Target sequence: MITESLPDNEACAGSLKNMLDALSVINGKWKLALILCLVQSSKRFNEIQQEIPGISSRILAKELKDLELNDFIKRHVYPTTPVSIVYEATAYSRTLKNVIGELSTWGGQHREKIKASMRKQS

Starting binder, a nanobody: QVKLEESGGGSVQAGGSLRLSCAASGHTRLFRTMGWFRQVPGKEREGVARINTFLDETWYADSVRDRFTISQDNAKNTVYLQMNSLKLEDTAIYYCTLGQFSFARGRYVGEVWGQGTQVTVSS

Predicted starting complex, target first:
Amino acid sequence: MITESLPDNEACAGSLKNMLDALSVINGKWKLALILCLVQSSKRFNEIQQEIPGISSRILAKELKDLELNDFIKRHVYPTTPVSIVYEATAYSRTLKNVIGELSTWGGQHREKIKASMRKQS
Amino acid sequence: QVKLEESGGGSVQAGGSLRLSCAASGHTRLFRTMGWFRQVPGKEREGVARINTFLDETWYADSVRDRFTISQDNAKNTVYLQMNSLKLEDTAIYYCTLGQFSFARGRYVGEVWGQGTQVTVSS
């Protein structure tokens, strides 16, 4: 029997499509960082901005809206005086836990690899 | 208003075990981490163990790793600290906390604190 096991071209094409779909939803510099921030606590807009240095109010507002539309966060409006608006990570955001963890782990490993390469150049 | 109700403290001989409980009530979902700090009189409080109850992720101080286990019961908004192989240096007031990890501060911030419970380990 000579049939060799090769990657299925359909599976490979599906893998690329899945990756592109994922990136279309969690793209950019901020979305995963915002989710990571909100899984620590529900927060008001300015509290989120304090936790993530460098994000402008305009960009924060846009990113929160995108995350809400994709069901990663929920915006709560409380009829207090003044009105209280609080952002909360949804249960759906937990599905990204392993993705965020793997990215963090890989990012640290990559940093150490680059540092080791720089030491060899000395 | 969020309240923390602690129980389970007391006296035990070295090598023994105790289990602390902390139940949260009120509007608790604003904060996702519960945990324990301890304080020996005259010293700074130190973190012991924490659990992000939303992600089910834990952290332990090096001094208690492998001896203490933190766990949760989400239905009761309660966390437990199982303390095994207790040592004399574990004697302290243990405070339950509810709060969050702050990336801006680079540390856990306890936003709500219990009244504390005494744990005494004797030889």
């Amino acid at each position: 029997m000579i049939t060799e096991s090769l990657p299925d071209n359909e599976a490979c094409a599906g893998s690329l499509k899945n990756m592109l779909d994922a990136l279309s939803v969690i793209n950019g510099k901020w979305k995963l960082a915002l989710i990571l921030c909100l899984v620590q606590s529900s927060k008001r807009f300015n509290e989120i901005q304090q936790e993530i240095p460098g994000i402008s109010s305009r960009i924060l507002a846009k990113e929160l809206k995108d995350l809400e539309l994709n069901d990663f966060i929920k915006r709560h409006v409380y009829p207090t005086t003044p009105v209280s608006i609080v952002y909360e990570a949804t249960a759906y955001s937990r599905t990204l836990k392993n993705v965020i963890g793997e990215l963090s782990t890989w990012g640290g490993q990559h940093r150490e690899k680059i540092k080791a390469s720089m030491r060899k150049q000395s | 208003q969020v309240k923390l109700e602690e129980s389970g403290g007391g006296s035990v001989q070295a090598g023994g075990s105790l289990r602390l409980s902390c139940a949260a009530s009120g509007h608790t979902r604003l904060f996702r981490t519960m945990g324990w700090f301890r304080q020996v009189p005259g010293k700074e409080r130190e973190g012991v163990a924490r659990i992000n109850t939303f992600l089910d992720e834990t952290w332990y101080a090096d001094s208690v790793r492998d001896r203490f286990t933190i766990s949760q019961d989400n239905a009761k908004n309660t966390v437990y600290l199982q303390m095994n192989s207790l040592k004399l240096e574990d004697t302290a007031i243990y405070y339950c906390t509810l709060g969050q990890f702050s990336f801006a501060r680079g540390r856990y911030v306890g936003e709500v604190w219990g009244q504390g419970t005494q744990v005494t380990v004797s030889s």

The target is a DNA-binding transcriptional regulator of the HxlR family from Chitinophaga arvensicola. Its binding site combines a greasy patch with a charged, polar rim. The helix from A33 to Q40 offers L36, C37 and V39; the loop from S41 to R44 follows, then a helix carrying E47 and E51. Alongside lie E88 and A89 on a strand, T90 in a loop, and a helix with A91, R94 and K97.

The nanobody covers this site with three loops. CDR1 (R29 to R32) faces the S42 loop and E88, CDR2 (N52 to E57) lies over V39 and R94, and CDR3 (Q100 to A104) reaches L36, Q40 and E51. Both chains are numbered sequentially, so the binder's numbers follow no antibody scheme. Structures and binding verdicts alike are computed forecasts drawn from modelled interfaces, not measurements.

## Mutant 1: L30T

L30T replaces a greasy CDR1 side chain with a small polar one. The mutant is a better predicted binder than the starting design and becomes the reference. The listed contact is the same before and after: residue 30 pairs backbone to backbone with the target's S42. The contacts therefore don't explain the gain, though a polar side chain plausibly suits a spot beside a serine.

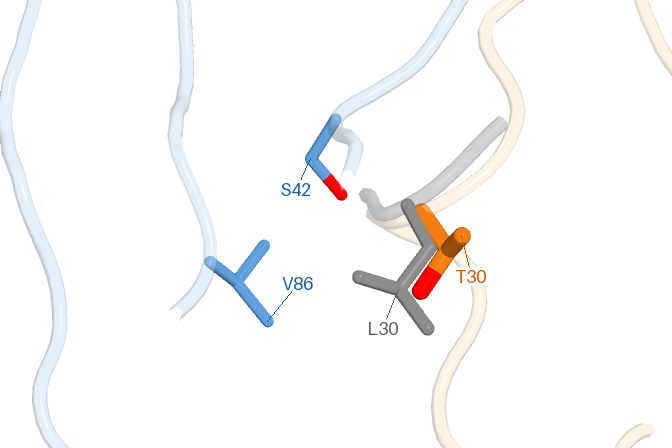
L30T in close-up, with the old side chain gray, the new one orange and the target's S42 and V86 blue. Here and below, any dashes link polar atoms that lie close in one sampled model; the text follows the consensus of the predictions, so the two can differ.

## Mutant 2: R29I

R29I, also in CDR1, swaps a long, positively charged side chain for a greasy one. It underperforms the reference in silico by a wide margin, and the reference stands. R29 makes only light contact with the target's S42, and the model places I29 too uncertainly for its contacts to be read. Losing the positive charge near an acidic stretch of the target may be part of the cost.

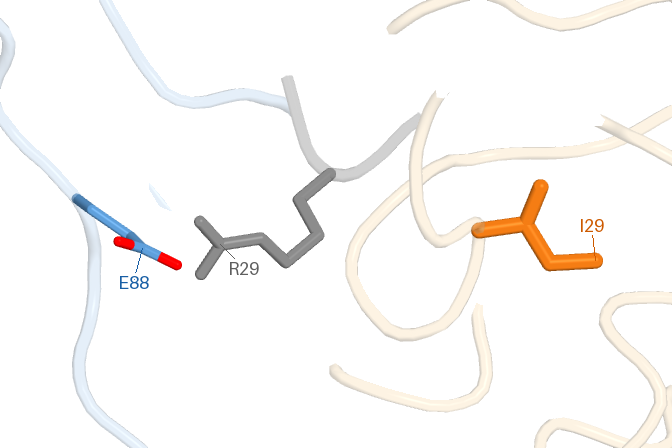
R29I laid onto the earlier design's pose, with the target's E88.

## Mutant 3: L55E and F103L

This mutant pairs L55E in CDR2 with F103L in CDR3. Predicted binding is sharply reduced, so neither mutation is kept. In the reference, L55 packs against V39 and its backbone bonds to K97, while F103 packs against L36, C37 and Q40 and its backbone bonds to E51. Neither new residue has a reliable modelled position. A charged glutamate is a likely misfit against V39, but the pair doesn't show which mutation does the harm.

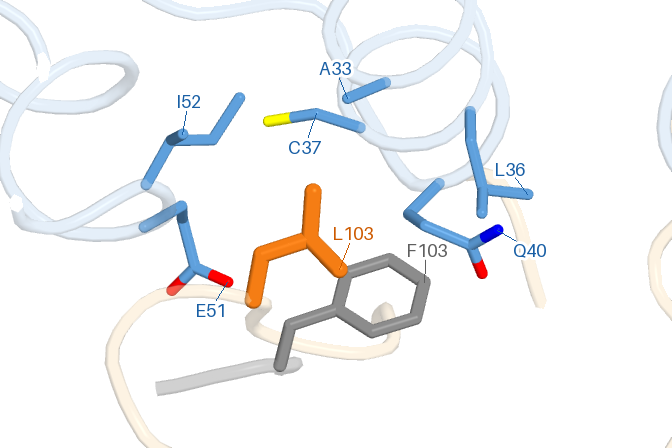
F103L laid onto the earlier design's pose, with the target's A33, L36, C37, Q40, E51 and I52.

## Mutant 4: N52D and F101R

Here N52D in CDR2 joins F101R in CDR3, and both bring in a charge. The combination is computed to be strongly unfavorable and is dropped. The side chain of N52 hydrogen-bonds to the backbone of the target's V39, whereas F101 only grazes Q40. The model settles on no dependable placement for D52 or R101. The added charges may be poorly tolerated, but their effects can't be separated.

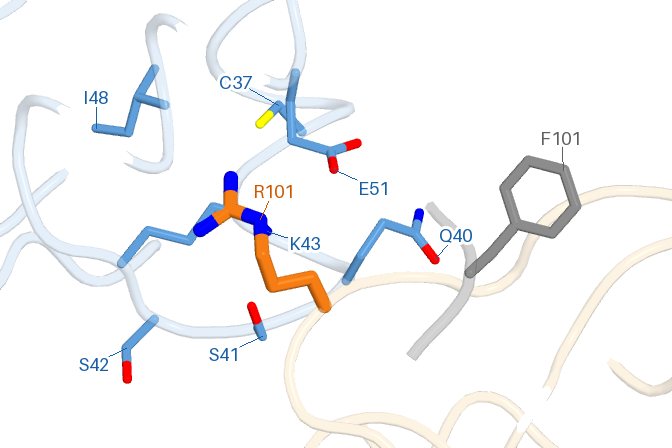
F101R laid onto the earlier design's pose, with the target's C37, Q40, S41, S42, K43, I48 and E51.

## Mutant 5: F31H and F103L

F103L returns, this time beside F31H in CDR1. The mutant outperforms the reference in silico, and both mutations carry forward. F31 only skims Q40 and S41, while H31 packs against S41, E88 and A89 and bonds to the backbone of A89. L103 still covers L36 and C37 and keeps its backbone bond to E51, but gives up Q40.

The neighbors shift too. R29 gains a salt bridge with E47 and a bond to the backbone of S42, though it now sits near the like-charged R44. R32 loses its packing on V39 and Q40 and its backbone pairing with Q40. Histidine's mix of ring and polar groups plausibly suits this edge, but the gain belongs to the pair.

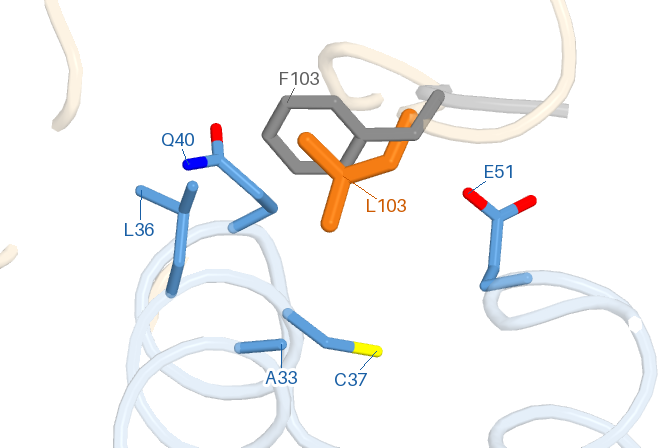
F103L in close-up, with the target's A33, L36, C37, Q40 and E51.

## Mutant 6: S102N and L103E

Two neighbors in CDR3 change together: S102N, a larger polar residue, and L103E, an acidic one. Predicted binding falls far below the reference, which stays in place. S102 hydrogen-bonds to the target's E51, and L103 packs on L36 and C37. Neither replacement has a trustworthy pose. A negative charge at 103 would sit poorly against greasy residues and near the acidic E51, a likely reason, although S102N may contribute.

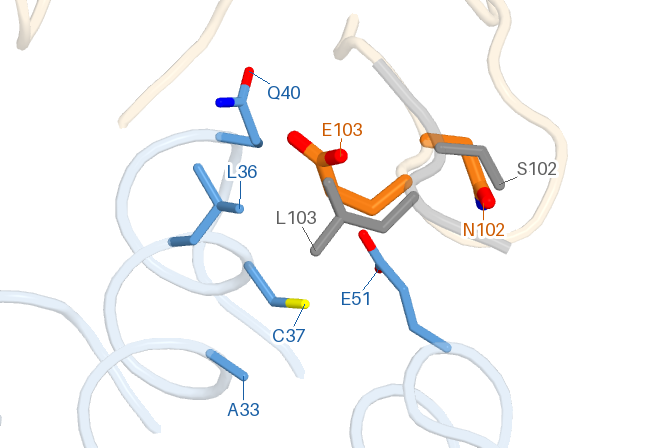
L103E and S102N in close-up, with the target's A33, L36, C37, Q40 and E51.

## Mutant 7: R29D and L103R

R29D reverses a charge in CDR1, and L103R adds one in CDR3. The pair is a much poorer predicted binder, and the reference is unchanged. R29 bridges to the target's E47, a partner that an aspartate would repel, and L103 fills the greasy spot at L36 and C37. Neither D29 nor R103 is placed with confidence. Both charge changes look unsuitable, but their shares of the loss remain unknown.

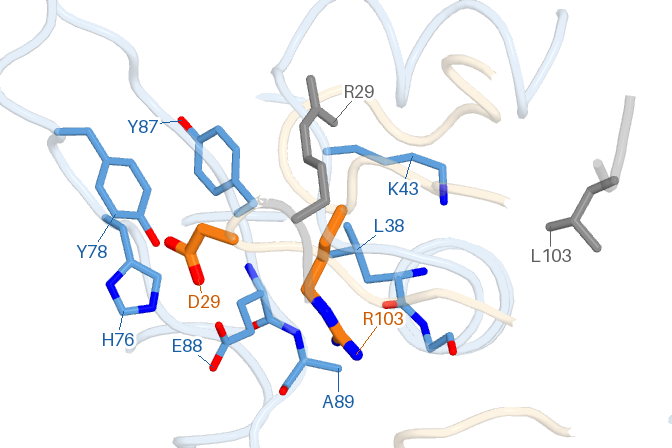
R29D and L103R laid onto the earlier design's pose, with the target's L38, V39, K43, H76, Y78, Y87, E88 and A89.

## Mutant 8: H31Q

H31Q keeps a polar side chain in CDR1 but removes the aromatic ring. It is a poorer predicted binder, so H31 stays. The histidine's packing on S41, E88 and A89 and its bond to the backbone of A89 all go, and Q31 finds no stable partner on the target. Side-chain bonds from R29 and T30 to S42 disappear as well. Polarity alone seems insufficient here; the ring probably matters.

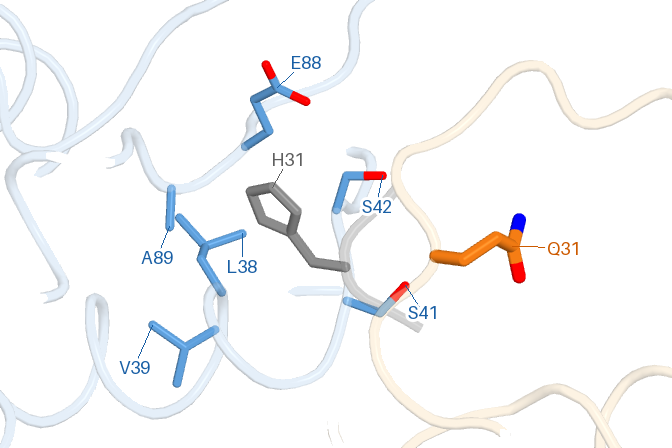
H31Q in close-up, with the target's L38, V39, S41, S42, E88 and A89.

## Mutant 9: A104H

A104H puts a bulky, polar ring where CDR3 has a small alanine. Predicted binding is reduced, and the reference holds. Yet the local contacts grow: H104 keeps the backbone bond to the target's E51, adds a side-chain bond to it and also packs on P53. Meanwhile T30 loses its bond to E88. The extra bulk may disturb the fit elsewhere, since contacts at 104 alone would suggest a gain.

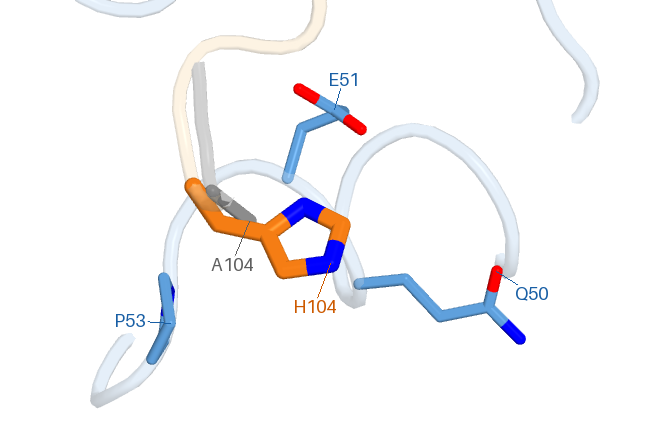
A104H in close-up, with the target's Q50, E51 and P53.

## Mutant 10: F101P

F101P introduces a rigid proline into CDR3. This single mutation is predicted to diminish binding severely, and it is not kept. F101 makes only passing contact with the target's Q40, while P101 packs more firmly on it. Over in CDR1, however, T30 loses both its backbone and side-chain bonds to S42. Proline's rigidity may upset the loop, but the contacts don't fully account for so large a drop.

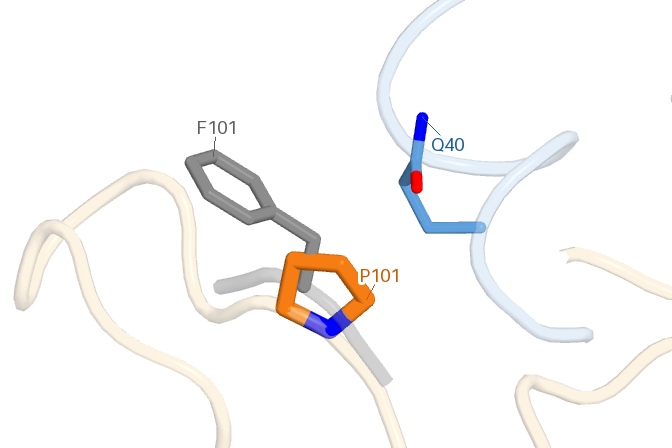
F101P in close-up, with the target's Q40.

## Mutant 11: F54L and L103K

F54L trades a CDR2 aromatic for a smaller greasy residue, while L103K places a positive charge in CDR3. Together they are computed to be far less favorable than the reference, which remains. F54 packs across V39, A89, T90, A91 and R94, and its backbone bonds to R94. Neither L54 nor K103 has a readable pose. Lost aromatic surface and a charge near L36 and C37 are both plausible causes, and the pair leaves them tangled.

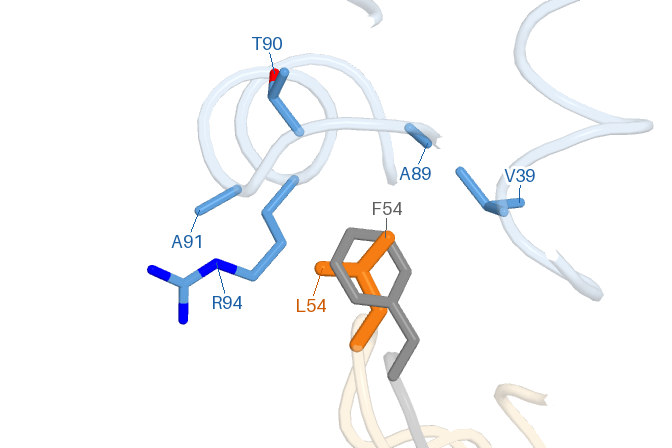
F54L in close-up, with the target's V39, A89, T90, A91 and R94.

## Mutant 12: F54Y and F101W

Both mutations keep an aromatic ring: F54Y adds a hydroxyl in CDR2, and F101W enlarges the ring in CDR3. The mutant is nonetheless a far poorer predicted binder, and the reference stays. Y54 bonds to the backbone of the target's T90 but packs only on V39 and R94, losing A89 and A91. W101 brushes Q40 much as F101 does. T30's backbone bond to S42 and the salt bridge from E57 to K97 also vanish. The polar hydroxyl may disturb the greasy packing, though F101W could share the blame.

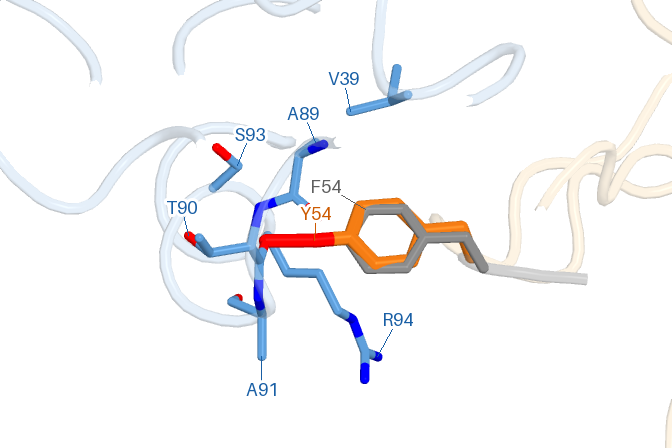
F54Y in close-up, with the target's V39, A89, T90, A91, S93 and R94.

## Mutant 13: F54E

F54E, now alone, replaces the CDR2 aromatic with an acid. Predicted binding drops steeply, and F54 is retained. The phenylalanine's broad packing from V39 to R94 has no readable counterpart, because E54 lacks a confident placement. R94 might seem an attractive partner for a negative charge, but that evidently doesn't compensate in the model, probably because the surrounding surface is largely greasy.

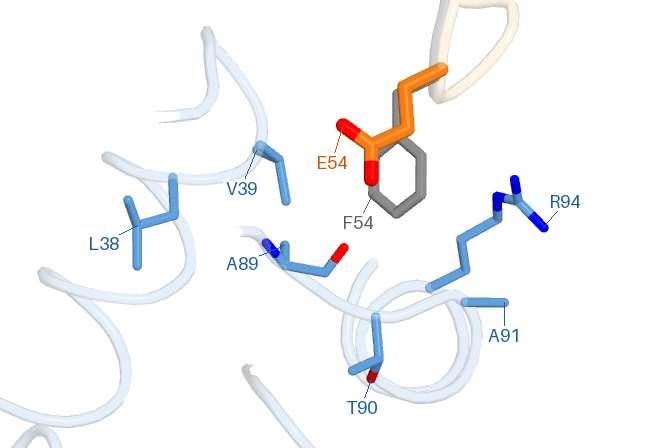
F54E laid onto the earlier design's pose, with the target's L38, V39, A89, T90, A91 and R94.

## Mutant 14: L55W

L55W greatly enlarges a greasy side chain in CDR2. The mutant underperforms the reference and is set aside. W55 reaches much further than L55, which packs only on V39: it touches L36, V39, R94, K97 and I100, and its backbone bonds to K97. In exchange, H31 loses its packing on S41 and E88, and E57 loses its salt bridge with K97. The larger ring probably gains its contacts at its neighbors' expense.

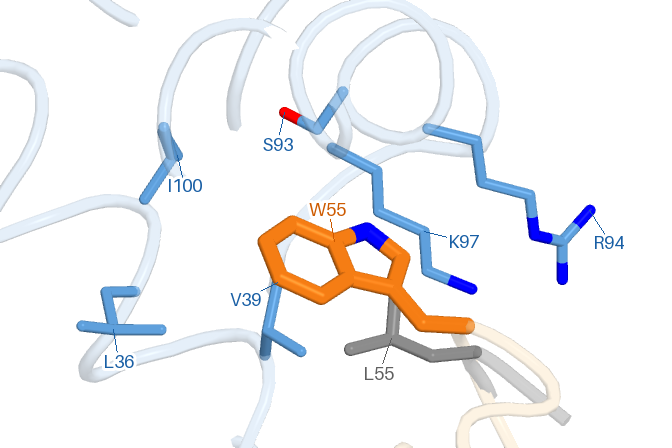
L55W in close-up, with the target's L36, V39, S93, R94, K97 and I100.

## Mutant 15: F54E and Q100S

F54E reappears, joined by Q100S, which shortens a polar CDR3 side chain. The result is again a large predicted loss, and the reference is untouched. Q100 packs on the target's Q40 and S41 and bonds to K43; neither S100 nor E54 is modelled dependably. Since F54E alone is already strongly unfavorable, this mutant says little about Q100S.

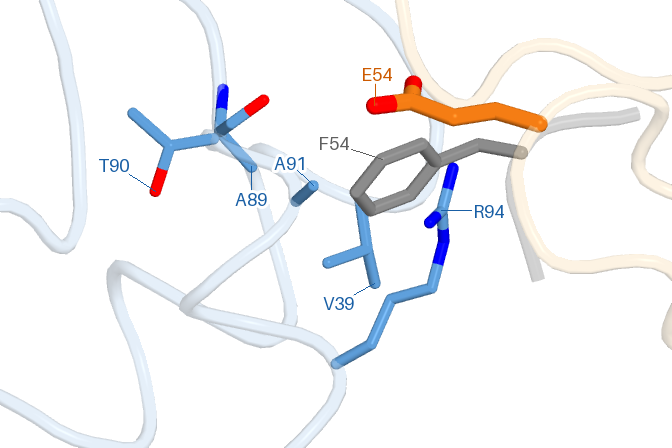
F54E laid onto the earlier design's pose, with the target's V39, A89, T90, A91 and R94.

## Mutant 16: L55V and F101S

L55V trims a greasy CDR2 side chain, and F101S replaces a CDR3 aromatic with a small polar residue. Predicted binding is much reduced, so both are discarded. L55 packs on the target's V39 and F101 just grazes Q40, but neither substitute has a pose worth interpreting. Both mutations remove bulk, which may weaken the fit, and the pair can't show where the loss begins.

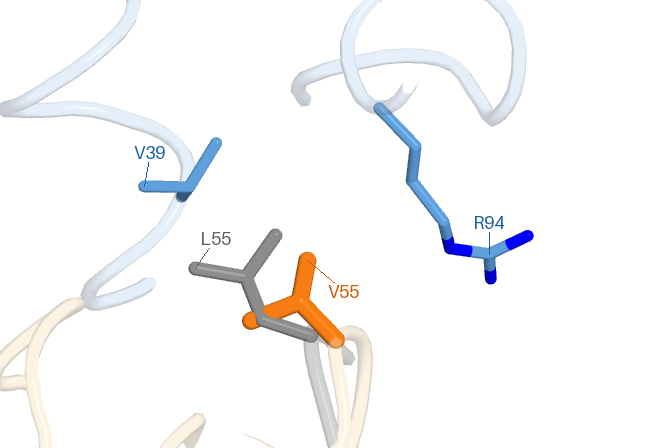
L55V laid onto the earlier design's pose, with the target's V39 and R94.

## Mutant 17: F54W

F54W keeps the CDR2 side chain aromatic but makes it larger. It is a poorer predicted binder, and the reference keeps F54. W54 still packs on V39, A89, T90, A91 and R94; the one listed loss is the backbone bond to R94. The larger ring may shift the loop slightly, at the cost of that bond.

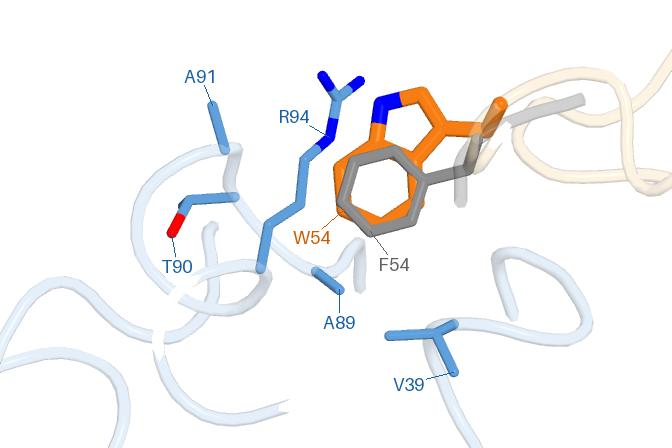
F54W in close-up, with the target's V39, A89, T90, A91 and R94.

## The final design

The best design is the mutant 5 reference, carrying L30T, F31H and F103L. It is a far better predicted binder than the starting design, with moderate confidence in its modelled interface.

Final binder sequence: QVKLEESGGGSVQAGGSLRLSCAASGHTRTHRTMGWFRQVPGKEREGVARINTFLDETWYADSVRDRFTISQDNAKNTVYLQMNSLKLEDTAIYYCTLGQFSLARGRYVGEVWGQGTQVTVSS

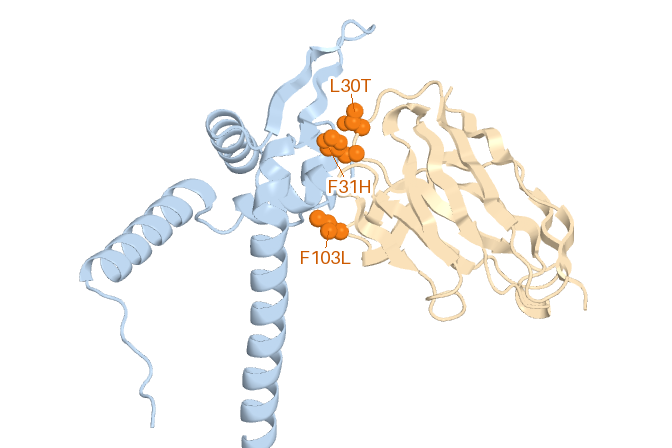
The whole final complex, with the target pale blue, the binder pale orange and the side chains that differ from the start as orange spheres.

## What this target wants

The predictions favor a greasy center with polar and charged contacts around it. F54 is the clearest anchor: glutamate and tryptophan each fail alone, while leucine and tyrosine fail only in pairs. An aromatic of phenylalanine's size is the safest choice against V39, A89, A91 and R94. At 55, leucine is favored over an oversized tryptophan; valine and glutamate also lose, but in company. At 103, leucine works over L36 and C37, while every charged replacement sits in a losing pair, so charge there is best avoided.

In CDR1, keep R29 positive, near E47: isoleucine fails alone, aspartate in a pair. Threonine at 30 is favored over leucine, and histidine at 31 over glutamine. Keep 104 small beside E51. Leave F101 alone despite its slight contact, since proline there is costly by itself. N52, Q100 and S102 make useful-looking polar contacts, but they change only alongside other residues, so their own importance remains unsettled. Above all, more contacts at one position don't guarantee a better design: W55 and H104 both gain locally while contacts elsewhere disappear.